Substitutions in an antibody Fv against MerD

The target is the HTH-type transcriptional regulator MerD.

Target sequence: MNAYTVSRLALDAGVSVHIVRDYLLRGLLRPVACTTGGYGLFDDAALQRLCFVRAAFEAGIGLGALARLCRALDAANCDETAAQLAVLRQFVERRREALANLEVQLAAMPTAPAQHAESLP

Starting Fv, numbered sequentially along each chain: VH: EVQLQQSGPGLVKPSQTLSLTCAISGDSVSTTRAFWNWIRQSPSRGLEWLGRTDYRSKWYNDYAVSVKSRITINPDTSKNQFSLQLNSVTPEDTAVYYCAREGGETDDPAYYWALTVWGQGTMVTVSS VL: QAVVTQPASVSGSPGQSITISCTGTSSDDLENNFVSWYQQHPGKAPKLIIYEDSKRPSGISYRFSGSKSGNTASLTISGLQAEDEANYYCSSFNERPSFGGGTKVTVL

Here is the predicted structure of the unmutated complex.
Amino acid sequence: MNAYTVSRLALDAGVSVHIVRDYLLRGLLRPVACTTGGYGLFDDAALQRLCFVRAAFEAGIGLGALARLCRALDAANCDETAAQLAVLRQFVERRREALANLEVQLAAMPTAPAQHAESLP
Amino acid sequence: EVQLQQSGPGLVKPSQTLSLTCAISGDSVSTTRAFWNWIRQSPSRGLEWLGRTDYRSKWYNDYAVSVKSRITINPDTSKNQFSLQLNSVTPEDTAVYYCAREGGETDDPAYYWALTVWGQGTMVTVSS
Amino acid sequence: QAVVTQPASVSGSPGQSITISCTGTSSDDLENNFVSWYQQHPGKAPKLIIYEDSKRPSGISYRFSGSKSGNTASLTISGLQAEDEANYYCSSFNERPSFGGGTKVTVL
């Protein structure tokens, strides 16, 4: 079993200890156990969840939607988990479509100003 | 029961520093279960979040971009309060200033998505 | 700048139900964020009445209800009373709160 402290979890996820503690308070993250000293231990699943939440947040998904998903996972509510995953998948698909449309528009833009200026009569 | 009591001058001259204090009862400013916010309200801008401070192993500050170059929020654990300083004020900084606790009275994460307890407000006029 | 927009005013008669809307400025701003609602009487501080879209803090009457569908959140006040005359603000909360422009409720 891989056990992570808050410090090691933060390091491996590439976030500050402040972010990890904030996410614990907001229900985005849970420890797997507590030591006899009272501090939390985390497993590989907690690291994966933290990395997922950060990636989703940086992609523009709100922490409210992520908190609803995390609560559904923690409650083992399969129907609600599926519903919240569907919401996130729809967001990702809308984002992918917007980027694809942007790529088409960029490809159709006039050539660089230097090239365009040279082609003028 | 957590309560927030504000104090500070209501009149500040342009180019000076606005300084307000929020005293906390029923909680500790260094609690790891809350964020301590400043918000202001004016007819032209409505409610505007200015920034917050919180303690998570050390003190952190988070400031709104619009005021980041001029704002400082300082906790004072000995007095159980936190302060707002806003430098180089102009008449556009005239507003009612509020302190507010972000966080619930329990470990319920839901309350960390809202400003649950507010100070009474302080009208600050910036005028010569 | 507001992330959300609200109507400037809504009015109703005593005993009626009224609804205040709050719409994200981007097409999915509110779908992804928690919404809270604050009541502010003249000269008083705002008071939290709804959090996490639809939950009521202790001491808030069940006459106040919140809901959210897509990019629109709604606050409904049922059984309208004179003391409900106030300004109401929605707030979109991601990492930081942002506020709507407020809606003045008038009880006729």

Every structure here is modelled, and every verdict on binding comes from a computed assessment of the interface, not from measurement.

Round 1. The substitutions are heavy Arg33Ile + Arg56Tyr + Pro109Val and light Asp28Met. In the parent, heavy Arg33 grazes target Leu25, Arg56 lies against target His18 and Arg21, and Pro109 against target Arg26 and Gly27. Light Asp28 touches target Phe91 and pairs with Arg94. Predicted affinity decreases, and the starting design remains the parent. Heavy Tyr56 reaches target Val6, Arg21, Tyr39 and the Gly40 backbone, but heavy Val109 and light Met28 make no lasting contact. The losses may outweigh the gains, though no single substitution can be blamed.

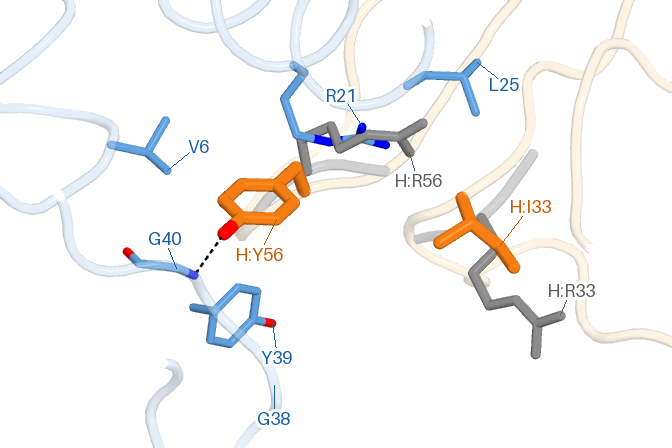
Heavy Arg56Tyr + Arg33Ile near target Val6, Arg21, Leu25 and Tyr39, with the parent overlaid on the new pose, old side chains gray, new ones orange and target residues blue. Dashes in these pictures mark polar contacts in a single prediction; the text counts only contacts that most of the models share.

Round 2. Heavy Ser57Trp + Tyr60Asp come with light Asp53Gln + Lys55Glu. Heavy Ser57 hydrogen-bonds to target Arg21 and Tyr60 rests on target His18; light Asp53 pairs with target Arg68, while Lys55 sits near the similarly charged target Arg71. The variant is a far poorer predicted binder and is dropped. It cannot be placed reliably on MerD, so there are no new contacts to explain why.

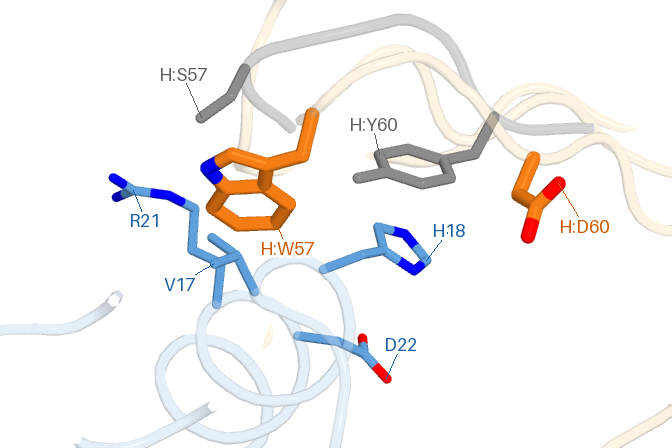
Heavy Ser57Trp + Tyr60Asp overlaid on the parent's pose, beside target Val17, His18, Arg21 and Asp22.

Round 3. Light Phe93Leu + Glu95Asp alter CDR-L3, where Phe93 brushes target Arg26 and Glu95 leans on target Phe57. The pair is predicted to be neutral and is not kept. Both smaller residues preserve those contacts, which probably explains the tolerance. Among shifts elsewhere, light Asp53 loses its salt bridge to target Arg68, suggesting that this pairing is dispensable.

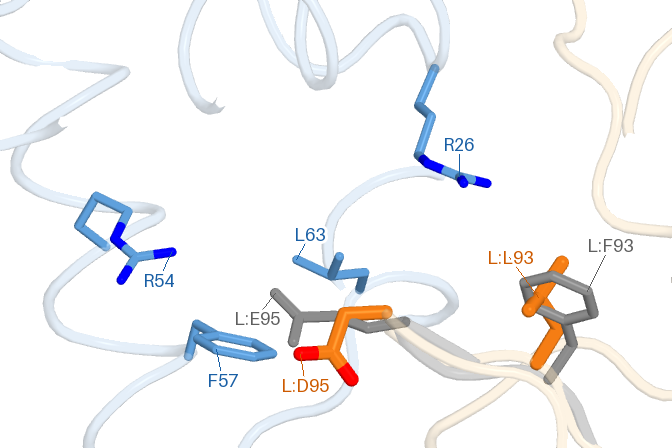
Light Phe93Leu + Glu95Asp with target Arg26, Arg54, Phe57 and Leu63.

Round 4. Heavy Trp113Gln replaces a CDR-H3 indole that touches both target Arg26 and Leu63. Predicted affinity decreases sharply, and the tryptophan stays. No dependable pose emerges for the variant. The broad ring spans two parts of MerD that are distant in sequence, and a smaller, polar glutamine presumably cannot.

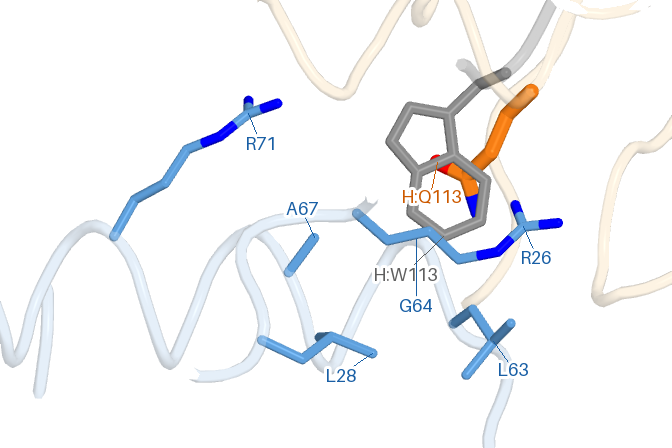
Heavy Trp113Gln among target Arg26, Leu28, Leu63 and Ala67.

Round 5. Light Glu52Asp shortens the CDR-L2 acid that forms a salt bridge with target Arg71. This is expected to make little difference, so the parent stands. Aspartate still reaches the arginine, suggesting that either length serves while the charge is retained.

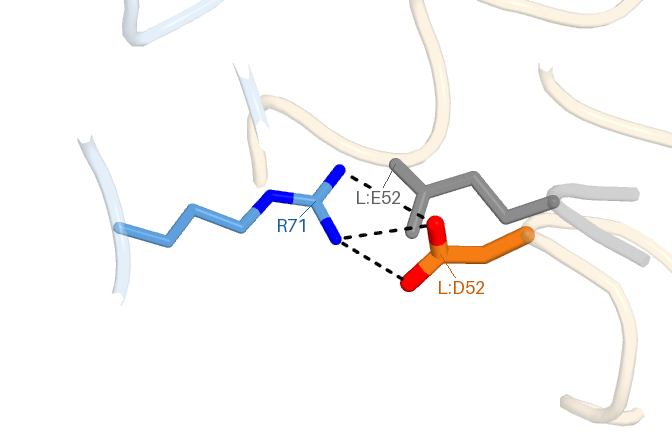
Light Glu52Asp beside target Arg71.

Round 6. Heavy Tyr60Arg accompanies light Asn32Ala + Phe34Ile + Asp53Tyr. Heavy Tyr60 contacts target His18. In the light chain, Asn32 makes main-chain hydrogen bonds with target Gly64 and Ala65, Phe34 covers target Gly64, Ala67 and Arg68, and Asp53 pairs with that arginine. The combination is expected to hurt and is set aside. Heavy Arg60 hydrogen-bonds to target His18, but light Ala32 loses the bond to target Gly64, light Ile34 touches only that glycine, and light Tyr53 trades a salt bridge for packing. Thinner coverage of this helix is a plausible cause.

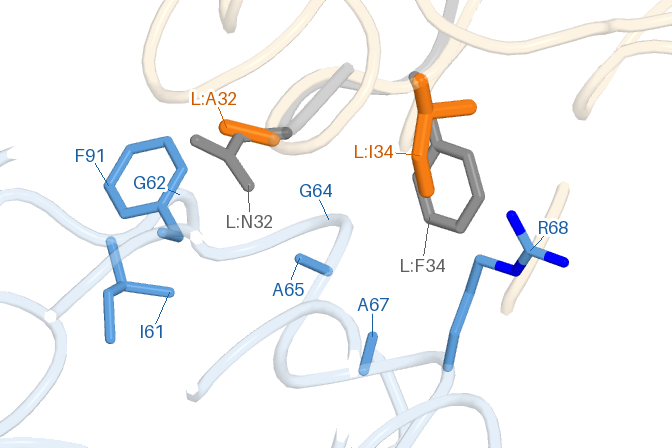
Light Asn32Ala + Phe34Ile with target Gly64, Ala65, Ala67, Arg68 and Phe91.

Round 7. Light Asn94Val changes a CDR-L3 residue that hydrogen-bonds to the backbone of target Leu63. It is predicted to be strongly deleterious and goes no further. Valine only skims target Phe57 and Leu63, and heavy Asp54 also loses hold of target His18. A valine side chain cannot hydrogen-bond, so the amide likely serves as an anchor that helps orient the whole Fv.

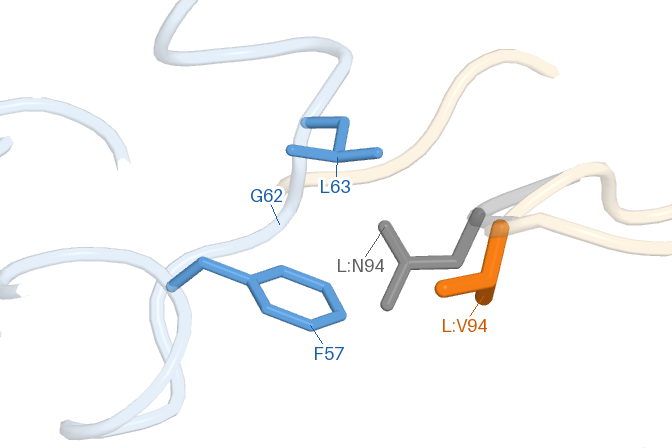
Light Asn94Val near target Phe57, Gly62 and Leu63.

Round 8. Heavy Tyr60Phe + light Glu52Tyr change the residues that meet target His18 and Arg71, respectively. Predicted affinity decreases steeply, leaving the parent in place. The modelled complex is too uncertain to read contacts from. Replacing a salt-bridging acid with a bulky ring seems more disruptive than removing a hydroxyl, but the two effects are not separated.

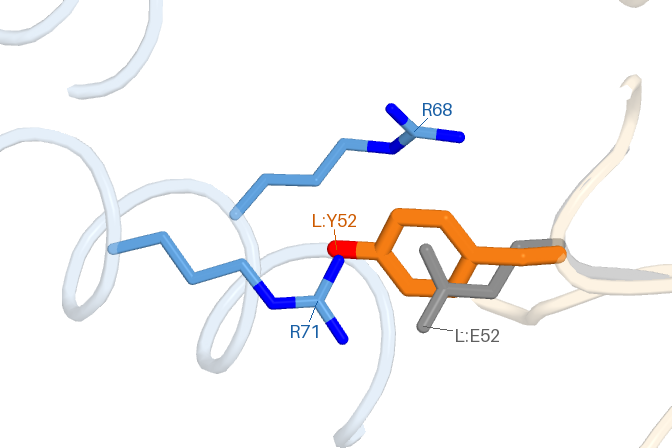
Light Glu52Tyr overlaid on the parent's pose, with target Arg68 and Arg71.

Round 9. Heavy Pro109Val now appears alone, replacing the CDR-H3 proline that lies against target Arg26 and Gly27. Predicted affinity is essentially unchanged, and proline is retained. Valine settles on target Leu25 and Arg26, apparently exchanging one modest nonpolar contact for another. By itself, then, it is unlikely to explain round 1.

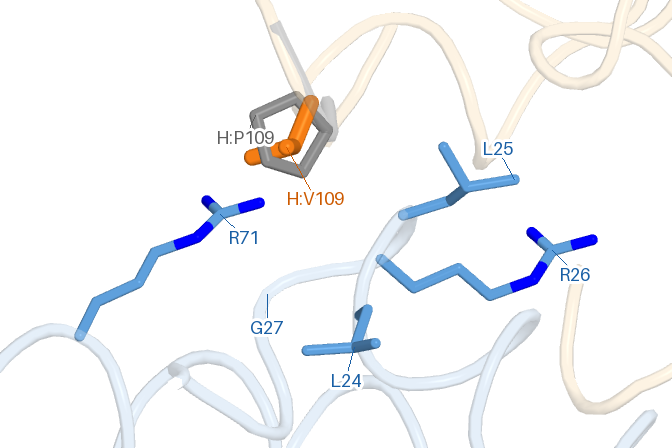
Heavy Pro109Val beside target Leu25, Arg26 and Gly27.

Round 10. Light Phe34Ser removes the CDR-L1 ring covering target Gly64, Ala67 and Arg68. The result is a much poorer predicted binder, which is discarded. It has no trustworthy docked arrangement. Glycine and alanine leave a shallow helical surface well suited to a flat ring; serine is probably too small and polar to cover it, and even isoleucine covers less in round 6.

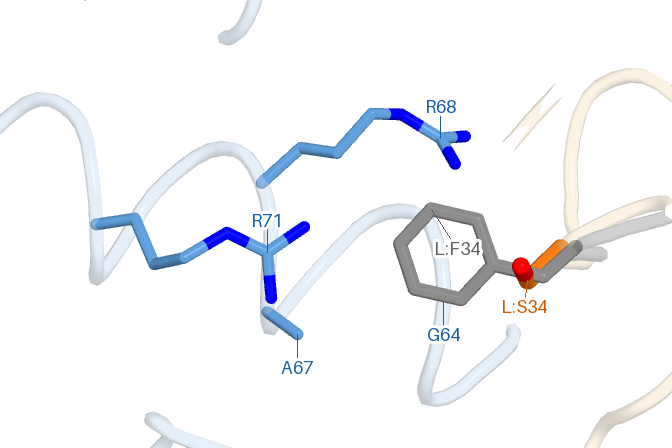
Light Phe34Ser with target Gly64, Ala67, Arg68 and Arg71.

Round 11. Heavy Arg56Glu reverses the charge of the CDR-H2 residue lying against target His18 and Arg21. Predicted affinity increases, and the variant becomes the parent. Glutamate keeps both contacts and adds a salt bridge to target Arg21, while CDR-L1 adjusts its contacts elsewhere. The likely gain is electrostatic, since an acid now faces the target's arginine in place of another positive charge.

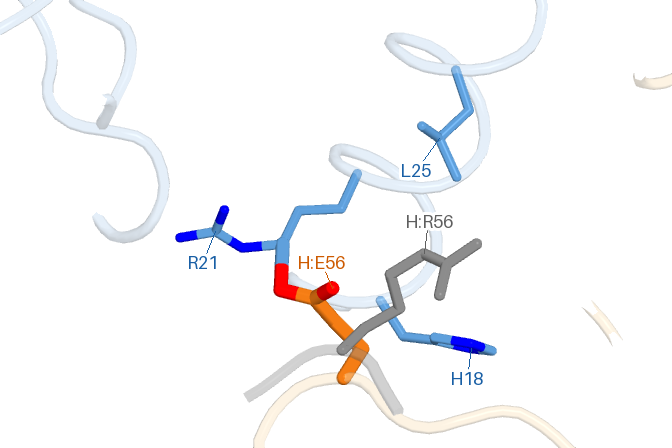
Heavy Arg56Glu with target His18, Arg21 and Leu25.

Round 12. Heavy Phe35Trp joins light Asp28Val + Asn32Thr + Asn33Glu. In this parent, heavy Phe35 rests on target Leu25 and Arg26. Light Asp28 meets target Phe91 and Arg95, Asn32 engages target Gly62, Gly64, Ala65 and Phe91, and Asn33 has a backbone hydrogen bond with target Arg68. The set is predicted to be beneficial, and all four carry forward. Heavy Trp35 extends to target Asp22, and light Thr32 keeps the backbone bonds while nestling against target Ile61, Gly62 and Ala65. Light Val28 and Glu33 hardly engage MerD, so the added packing seems the likelier source of the gain, though nothing isolates it.

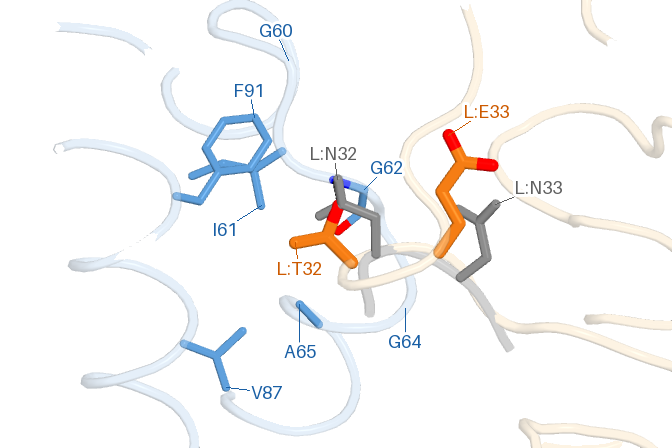
Light Asn32Thr + Asn33Glu near target Ile61, Gly62, Gly64, Ala65 and Phe91.

Round 13. Heavy Tyr60Arg + light Val28Asp replace the tyrosine resting on target His18 and a valine with no stable contact. This is a better predicted binder and takes over as parent. Heavy Arg60 still touches target His18 and pairs with Asp22, despite the nearby positive charge of target Arg21. The restored light Asp28 regains target Phe91 and Arg95. Heavy Trp35 also gains a hydrogen bond to target Asp22, while heavy Glu56 loses its salt bridge. Either new ion pair could account for the improvement.

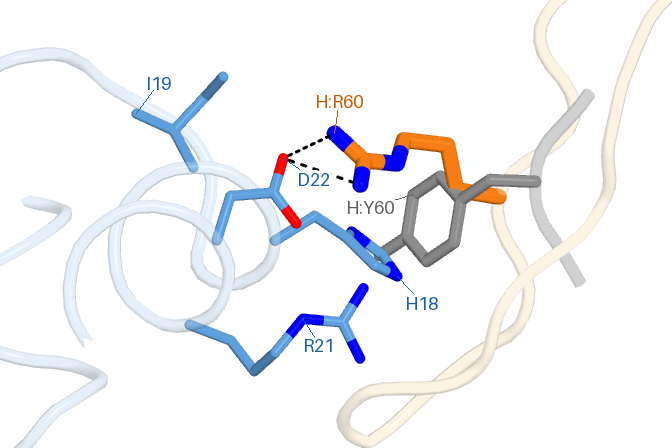
Heavy Tyr60Arg with target His18, Ile19, Arg21 and Asp22.

Round 14. Heavy Pro109Asp + light Asp28Glu alter the proline on target Arg26 and the acid that meets target Phe91 and Arg95. Together they are expected neither to help nor to hurt, and the parent is kept. Light Glu28 pairs with both target Arg94 and Arg95, whereas heavy Asp109 finds no consistent partner. The effects may cancel, or both may be small.

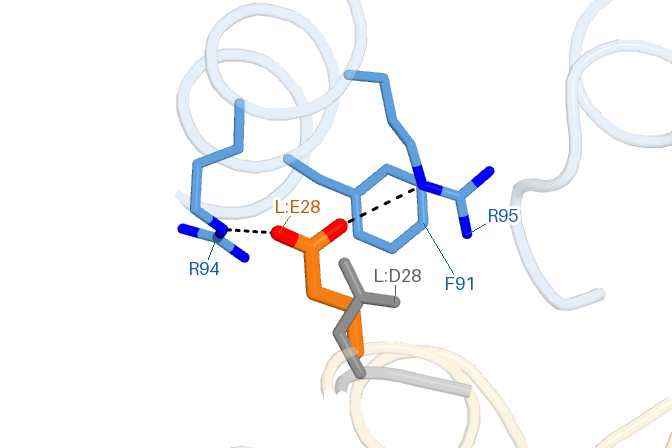
Light Asp28Glu beside target Phe91, Arg94 and Arg95.

Round 15. Heavy Tyr112Leu replaces a CDR-H3 residue that touches target Leu25 and makes a backbone hydrogen bond with target Arg26. Predicted affinity holds about level, and the substitution is not adopted. Leucine has no persistent contact, but neighbouring heavy Tyr111 now meets target Arg26 and Gly27, which may compensate.

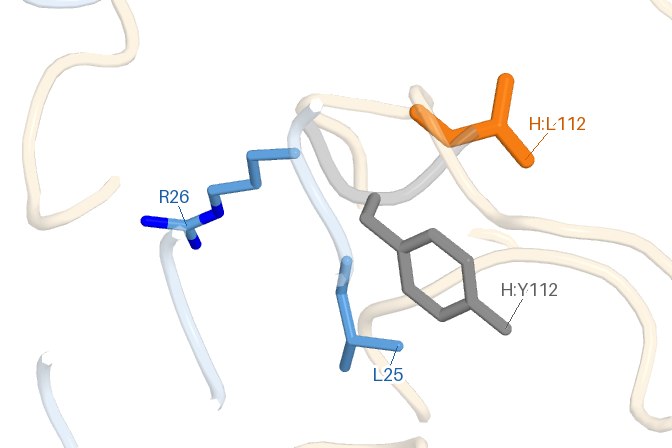
Heavy Tyr112Leu with target Leu25 and Arg26.

Round 16. Heavy Glu56Gln + light Phe34Asp change the acid lying along target Val17, His18 and Arg21 and the ring over target Gly64, Ala67 and Arg68. The pair is predicted to be highly deleterious and is rejected. Heavy Gln56 still touches target His18 and Arg21, while light Asp34 pairs with target Arg68 but gives up the ring's packing. Given round 10, the missing ring is the likelier cause, although neutralizing heavy position 56 may contribute.

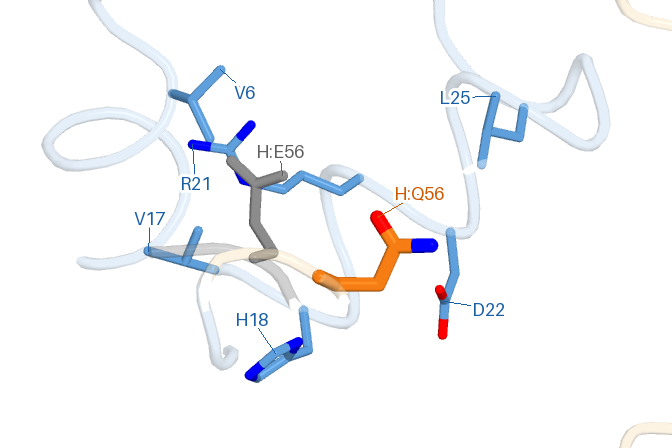
Heavy Glu56Gln near target Val17, His18, Arg21 and Asp22.

The best design is the parent established in round 13, a far better predicted binder than the start, with a confidently modelled interface. It carries heavy Phe35Trp + Arg56Glu + Tyr60Arg and light Asn32Thr + Asn33Glu.

Final sequence: VH: EVQLQQSGPGLVKPSQTLSLTCAISGDSVSTTRAWWNWIRQSPSRGLEWLGRTDYESKWRNDYAVSVKSRITINPDTSKNQFSLQLNSVTPEDTAVYYCAREGGETDDPAYYWALTVWGQGTMVTVSS VL: QAVVTQPASVSGSPGQSITISCTGTSSDDLETEFVSWYQQHPGKAPKLIIYEDSKRPSGISYRFSGSKSGNTASLTISGLQAEDEANYYCSSFNERPSFGGGTKVTVL

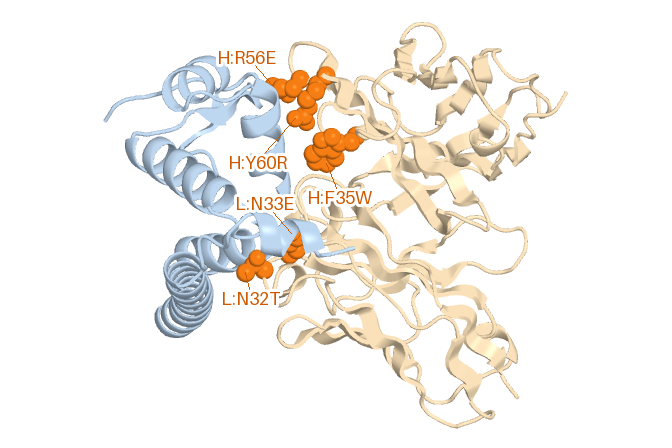
The final complex, with MerD pale blue, the Fv pale orange and side chains that differ from the start as orange spheres.

The predictions favor a binder that holds MerD's Leu63 to Arg68 stretch with three anchors: tryptophan at heavy 113, which also reaches target Arg26, an aromatic ring at light 34, and a hydrogen-bonding amide at light 94. Around them they favor complementary charge, most clearly an acid at heavy 56 near target Arg21, and probably an acid of either length at light 52 facing target Arg71. Tryptophan at heavy 35 and arginine at heavy 60 around target Asp22, threonine at light 32 and an acid at light 28 are supported only in combination with other substitutions. Heavy 109 and 112 and light 93 and 95 appear tolerant of the changes tried. The predictions argue against small polar replacements for the aromatic anchors, even one that gains a salt bridge, and against a nonpolar residue at light 94 or a positive charge at heavy 56.